# Redesigning a minibinder for Bacillus cereus BCAH187_A4080

The target is the UPF0223 protein BCAH187_A4080 from Bacillus cereus.

Target sequence: MEYQYPLDYDWSNEEMVTIVKFYEAIEKAYEKGIVREELMGLYRRFKEIVPSKAEEKKIDKEFQEVSGYSIYRAIQKAKEIEEEKLVKM

Starting minibinder: NEEEEAEEALEEALASGTEEEILEAYLNMIRVLRRNPSATRRQFQRLGRRVMKRAKKMKDPILKKVLKFLAMQLLNAQ

Predicted complex (target, then binder):
């Protein structure tokens, strides 16, 4: 399935790399599952890049429009389960 | 001018740069175009096609996806 996920042109190279890895982690959560620690680690890095809740919600909306996946719901699921367990949506 | 300088930097990166340097050069090209109040949708789309062609040649799978997403955003420019 082809997709185009949102990037902000003002992000640095390193920030863009991190964001793409985070998007892939959300995909894994919905498709095959991802270890909680891996997902939450990438989410913390994402929040360093996008600290504003308003901007996070905007990105989540755009990402969901393309992928059908919700960042918010995946992160809430991850918070509810034990470390080392698989997040599977 | 800013556009000529960005183009020269991109050519240098393509000739002898790392894939990270190539990404940086394309980002600079994009930022220069975005700062130009006279830039047209066709100019963004033309740049997007250039970025996509380069993305296909990238070896690093993450940098490849970064360029691909940037290219698709340029092709869908307002």
């Amino acid at each position: 399935m082809e997709y185009q996920y949102p990037l902000d042109y003002d992000w640095s190279n390193e920030e863009m790399v991190t964001i793409v890895k985070f998007y892939e982690a959300i995909e894994k959560a919905y498709e095959k599952g991802i270890v909680r620690e891996e997902l939450m680690g990438l989410y913390r890095r994402f929040k360093e890049i996008v600290p504003s809740k308003a901007e996070e919600k905007k990105i989540d909306k755009e990402f969901q429009e393309v992928s059908g996946y919700s960042i918010y719901r995946a992160i809430q699921k991850a918070k509810e389960i034990e470390e080392e367990k698989l997040v599977k949506m | 001018n800013e556009e000529e300088e960005a183009e020269e930097a991109l050519e240098e990166a393509l000739a002898s740069g790392t894939e990270e340097e190539i990404l940086e050069a394309y980002l600079n090209m994009i930022r220069v175009l975005r700062r130009n109040p006279s830039a047209t949708r066709r100019q963004f789309q033309r740049l997007g096609r250039r970025v996509m062609k380069r993305a296909k040649k990238m070896k690093d799978p993450i940098l490849k996806k970064v360029l691909k997403f940037l290219a698709m955003q340029l092709l869908n420019a307002q």

All structures here are predictions, and every effect on binding is computed from them rather than measured.

## 1. Arg31Lys, Ile62Thr, Phe69Ser and Gln73Met

The first design combines Arg31Lys in binder helix 2 with Ile62Thr, Phe69Ser and Gln73Met in helix 4, and it ranks slightly higher than the start.

Ser69 gives up phenylalanine's contact with target Val20 but hydrogen bonds to the backbone of target Tyr5. Met73 loses glutamine's hydrogen bonds to target Leu7 and Tyr9, while still packing against both and reaching Gln4. Thr62 trades contact with target Lys21 for a hydrogen bond to target Glu24, and Lys31 drops arginine's bonds to the target backbone at Tyr9 and Trp11. No single mutation can claim the small net gain, and all four enter the working design.

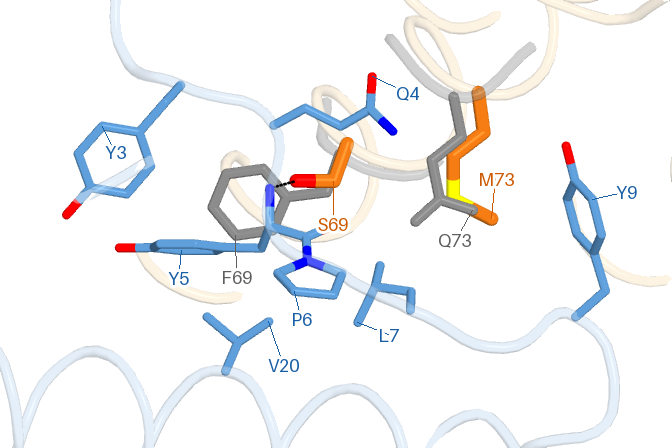
Phe69Ser and Gln73Met, with old side chains in gray, new ones in orange, and target residues including Tyr5, Leu7 and Tyr9 in blue. Only one of the repeated predictions is pictured each time, with dashes for its possible hydrogen bonds; the text follows the consensus of the predictions, so the two can differ.

## 2. Leu63Phe

Leu63Phe, in helix 4, leaves the ranking essentially unchanged. Leucine only grazes target Val17, whereas the larger ring rests against it. The added hydrophobic contact brings no clear benefit, so Leu63 stays.

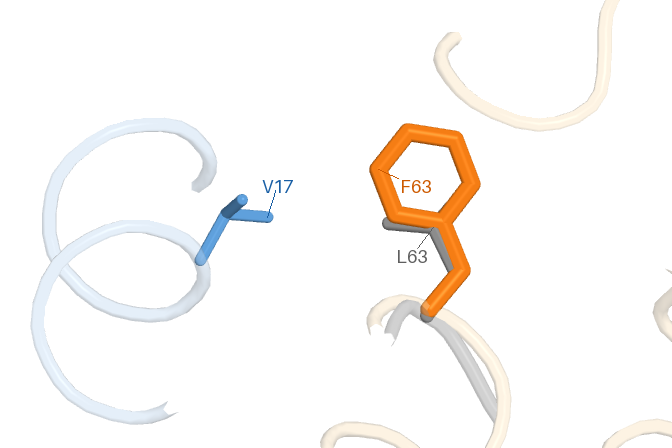
Leu63Phe beside target Val17.

## 3. Arg34Glu, Thr62Met, Ser69Tyr and Met73Asn

With Arg34Glu in helix 2 and Thr62Met, Ser69Tyr and Met73Asn in helix 4, the design ranks far below the working design.

The hydrogen bonds change hands: Tyr69 replaces Thr62 as a partner of target Glu24, and Asn73 replaces Ser69 at the backbone of target Tyr5. However, Met73's packing against target Gln4, Leu7 and Tyr9 disappears, and binder Leu70 leaves target Met16. Lost nonpolar contact is a plausible cause, and none of these mutations is kept.

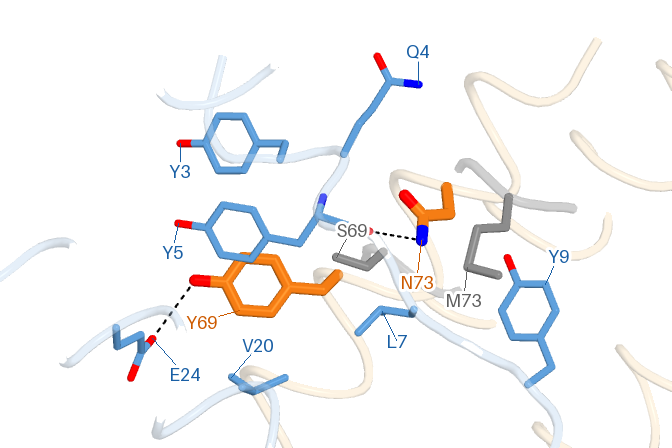
Ser69Tyr and Met73Asn with target Tyr5, Leu7, Tyr9 and Glu24.

## 4. Ser69Trp and Met73Val

The helix 4 pair Ser69Trp and Met73Val is predicted to destabilize the complex greatly. Tryptophan keeps the backbone bond to target Tyr5 and spreads across a broad patch that includes target Trp11, Ile19 and Tyr23. Meanwhile, binder Thr62 and Val66 both lose target Val20, and the short Val73 reaches only target Tyr9.

The big ring may win its contacts by displacing its neighbors, although shortening residue 73 could matter as much. The pair is discarded.

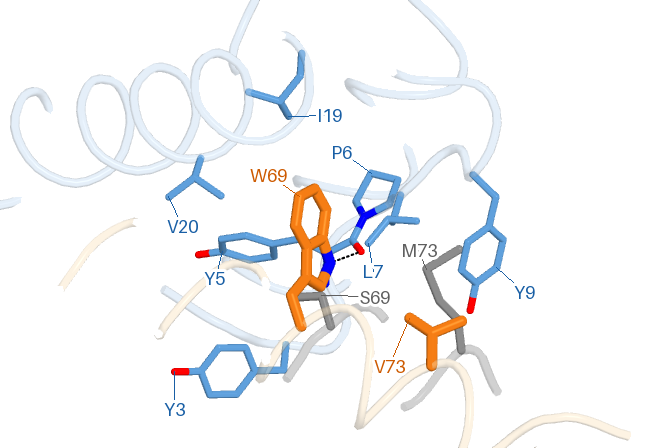
Ser69Trp and Met73Val among target Tyr5, Leu7, Tyr9, Ile19 and Val20.

## 5. Met72Gln

On its own, Met72Gln in helix 4 ranks lower. Methionine lies against target Tyr3 and Gln4, while glutamine retains only Gln4, and the adjacent binder Met73 loses its own contact there. Glutamine is similar in length but polar, which suggests that the target's Tyr3 prefers a greasier partner. Met72 remains.

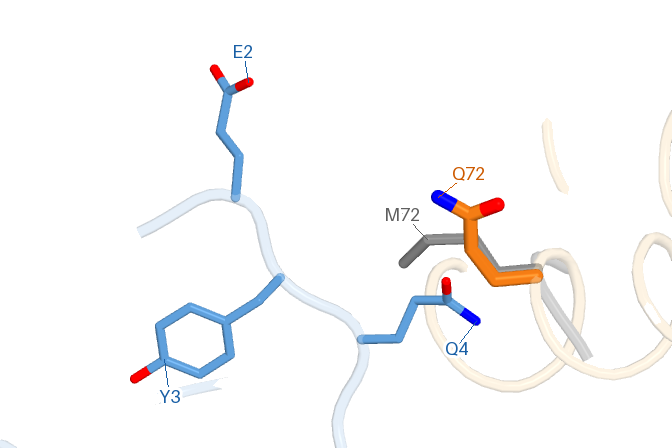
Met72Gln near target Glu2, Tyr3 and Gln4.

## 6. Arg34Tyr and Lys65Ser

Pairing Arg34Tyr in helix 2 with Lys65Ser in helix 4 sends the ranking far lower. Tyr34 contacts target Tyr9 as arginine does, though binder Ile30 and Leu70 lose touch with it.

Lys65 does two jobs: its long chain lies against target Tyr5 and Val20, and its charged tip forms a salt bridge with target Glu24. Serine offers only a hydrogen bond to that glutamate. Either site could account for the drop, and neither mutation is adopted.

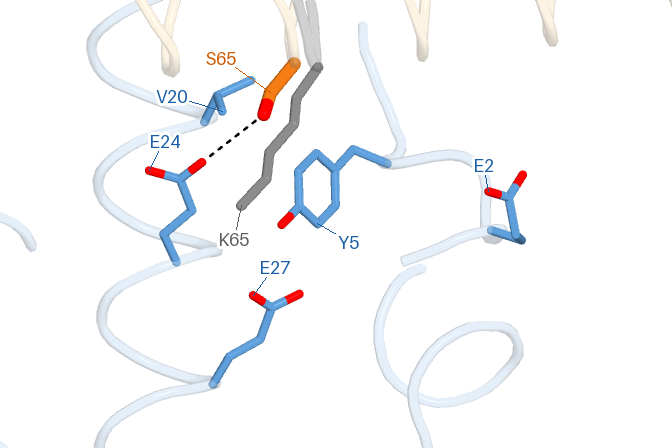
Lys65Ser with target Tyr5, Val20 and Glu24.

## 7. Ile30Gln, Arg34Ile, Lys65Tyr and Met72Gln

This design carries Ile30Gln and Arg34Ile in helix 2 plus Lys65Tyr and Met72Gln in helix 4, and it ranks much lower. The binder cannot be placed reliably on the target, so there are no trustworthy new contacts to interpret. The mutations replace side chains that cover target Tyr9 and Tyr3 and remove the charge facing target Glu24, perhaps weakening several anchors at once. The working design stands.

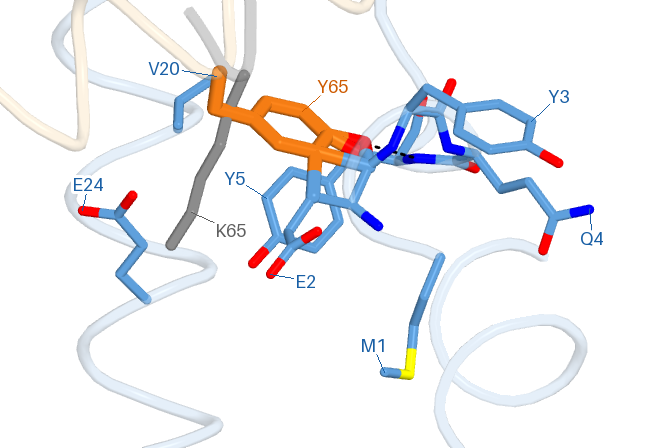
Lys65Tyr with target residues including Tyr5, Val20 and Glu24.

## 8. Pro61Ser

Pro61Ser, in helix 4, is predicted to stabilize the complex. Neither side chain touches the target consistently, and the only new contact is elsewhere, between binder Leu27 and target Ser12, so the contacts do not readily explain the gain. Proline restricts the backbone, and removing it may let the helix settle differently. Ser61 joins the working design.

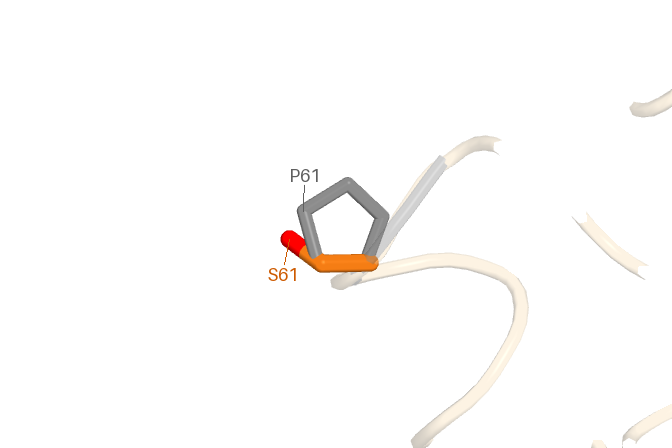
Pro61Ser, with no target residue near enough to be drawn.

## 9. Lys57Arg, Thr62Ile, Ser69Phe and Met73Arg

A much lower rank follows when Lys57Arg in helix 3 accompanies Thr62Ile, Ser69Phe and Met73Arg in helix 4.

Residue 57 makes no lasting target contact in either form. The Ile62 and Phe69 side chains lack hydroxyls, so their predecessors' hydrogen bonds to target Glu24 and Tyr5 vanish. Binder Lys65 also loses target Tyr5 and Val20, both of which the phenyl ring touches. Arg73 gains a bond to the backbone of target Leu7, apparently too little compensation. The set is dropped.

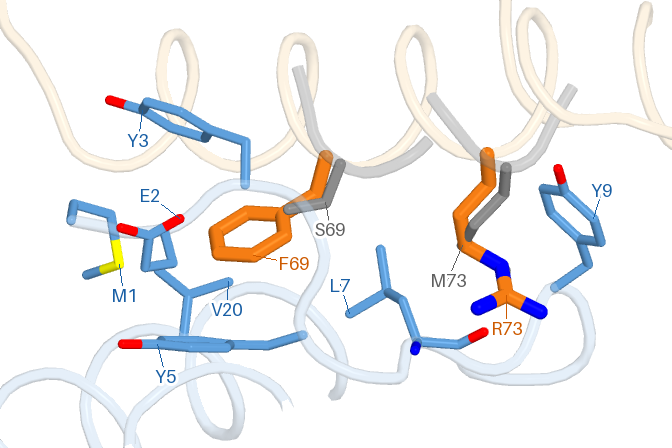
Ser69Phe and Met73Arg with target Tyr3, Tyr5, Leu7, Tyr9 and Val20.

## 10. Met73Gln

Met73Gln restores a starting residue in helix 4 and ranks lower than the working design. Glutamine touches target Gln4, Leu7 and Tyr9 just as methionine does, and adds a hydrogen bond to the Leu7 backbone. Elsewhere, binder Leu27 loses target Ser12 and binder Val66 loses target Val17.

An amide must shed water to enter an interface, and the new bond may not repay that cost. Met73 is retained, now supported by a direct comparison.

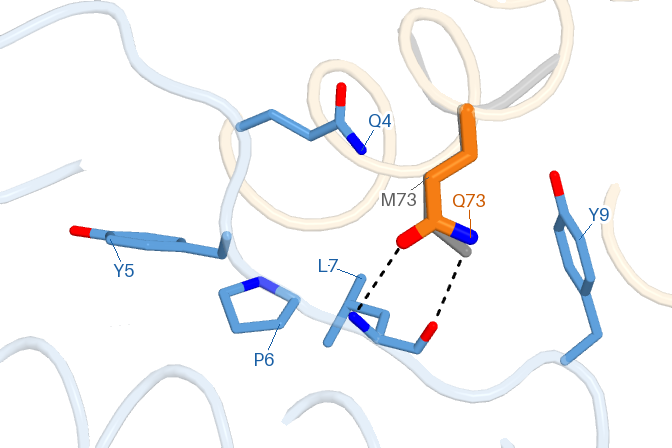
Met73Gln beside target Gln4, Leu7 and Tyr9.

## 11. Glu24Lys and Leu27Val

Together, Glu24Lys and Leu27Val in binder helix 2 are predicted to stabilize the complex strongly. Locally, little changes: Lys24 still rests on target Asn13, and Val27 keeps target Asn13 and Met16 while releasing Ser12.

A turn further along, however, binder Lys31 now hydrogen bonds to the target backbone at Tyr9 and Trp11, as Arg31 does in the starting design. The smaller valine may allow a closer approach, and a positive charge at binder position 24 may suit this acidic target. Their contributions cannot be separated, and both pass into the working design.

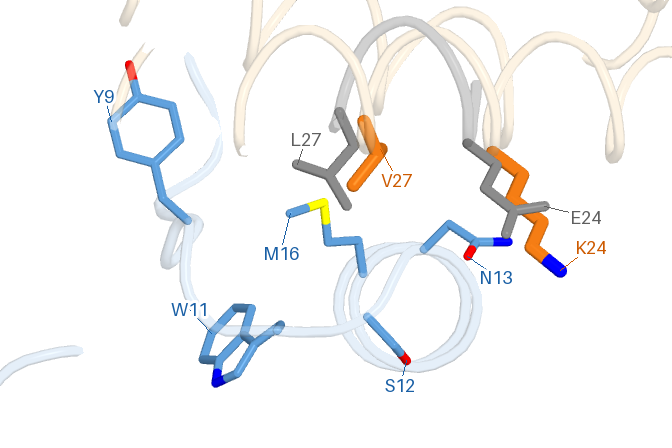
Leu27Val and Glu24Lys with target Tyr9, Trp11, Ser12, Asn13 and Met16.

## 12. Leu63Tyr and Ser69Gln

Introducing Leu63Tyr and Ser69Gln into helix 4 lowers the ranking. Residue 63 moves from target Val17 to Val20, while Gln69 preserves the backbone bond to target Tyr5 but exchanges Leu7 for Gln4. The binder shifts on the target, and helix 2 loses packing at target Asn13 and Tyr9.

The larger side chains may not fit the previous arrangement, and a new salt bridge from binder Glu20 to target Lys21 does not rescue the design. Both mutations are left behind.

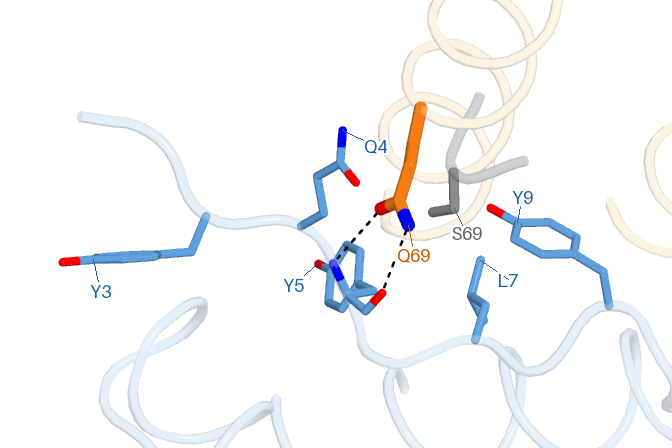
Ser69Gln near target Gln4, Tyr5 and Leu7.

## 13. Val66Ile

Val66Ile adds just one carbon to helix 4, yet it ranks far lower. Both side chains touch target Met16, Val17 and Val20. The losses appear in helix 2, where binder Leu23 and Lys24 leave target Asn13 and binder Val27 leaves target Met16. Extra bulk in a snug site may lever that helix away, and Val66 stays.

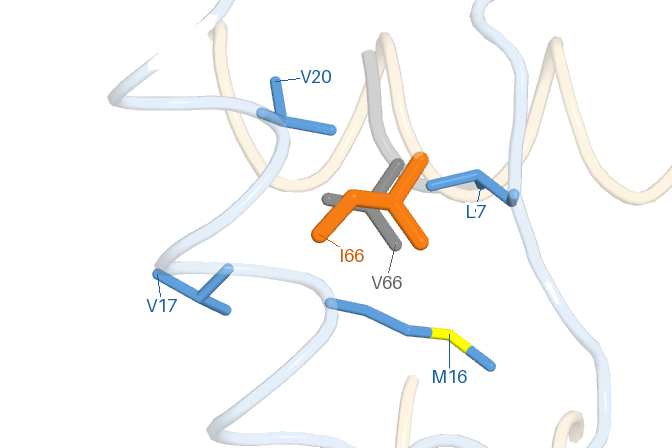
Val66Ile against target Met16, Val17 and Val20.

## 14. Val66Met

At the same position, Val66Met is predicted to destabilize the complex, though less severely than isoleucine. Methionine keeps valine's partners, but binder Val27 again loses target Met16, and binder Lys31 loses its backbone bond to target Tyr9. A flexible chain may accommodate extra volume more easily than branched isoleucine can. The working design keeps valine.

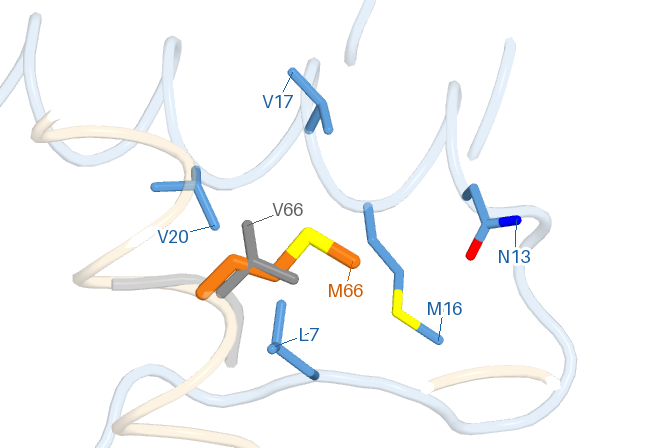
Val66Met with target Met16, Val17 and Val20.

## What this target wants from a binder

The best overall is design 11, which ranks far higher than the start and has a confidently predicted interface. It carries Glu24Lys, Leu27Val, Arg31Lys, Pro61Ser, Ile62Thr, Phe69Ser and Gln73Met.

Final sequence: NEEEEAEEALEEALASGTEEEILKAYVNMIKVLRRNPSATRRQFQRLGRRVMKRAKKMKDSTLKKVLKSLAMMLLNAQ

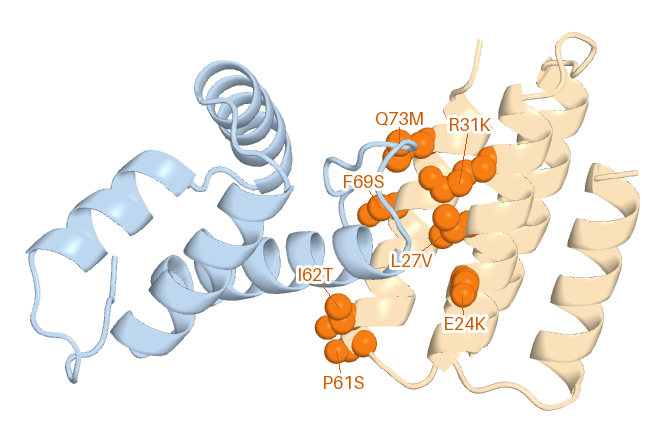
The final complex, with the target in pale blue, the binder in pale orange and side chains that differ from the start as orange spheres.

The predictions favor closely fitted nonpolar side chains along binder helix 4. Val66 suits the target's Met16, Val17 and Val20 better than the larger residues tried, and Leu70 spans target Leu7, Tyr9 and Met16. Methionine outranks glutamine at both 72 and 73, facing the target loop from Tyr3 to Tyr9. Away from direct contact, serine is favored over proline at 61.

Around that core, the favored design places Thr62 and the long, positive Lys65 against target Glu24, and a small Ser69 against the target's Tyr5 backbone. In helix 2, Lys24 and a compact Val27 meet target Asn13, Ile30 and Arg34 cover target Tyr9, and Lys31 bonds to the target's loop backbone. These preferences are less certain because they come from combined mutations.

The predictions argue against enlarging binder position 66 or putting glutamine at 72 or 73, and more tentatively against adding bulk at 69 or removing Lys65. They tend to favor side chains that let both helices stay seated over those that gain contacts at their neighbors' expense.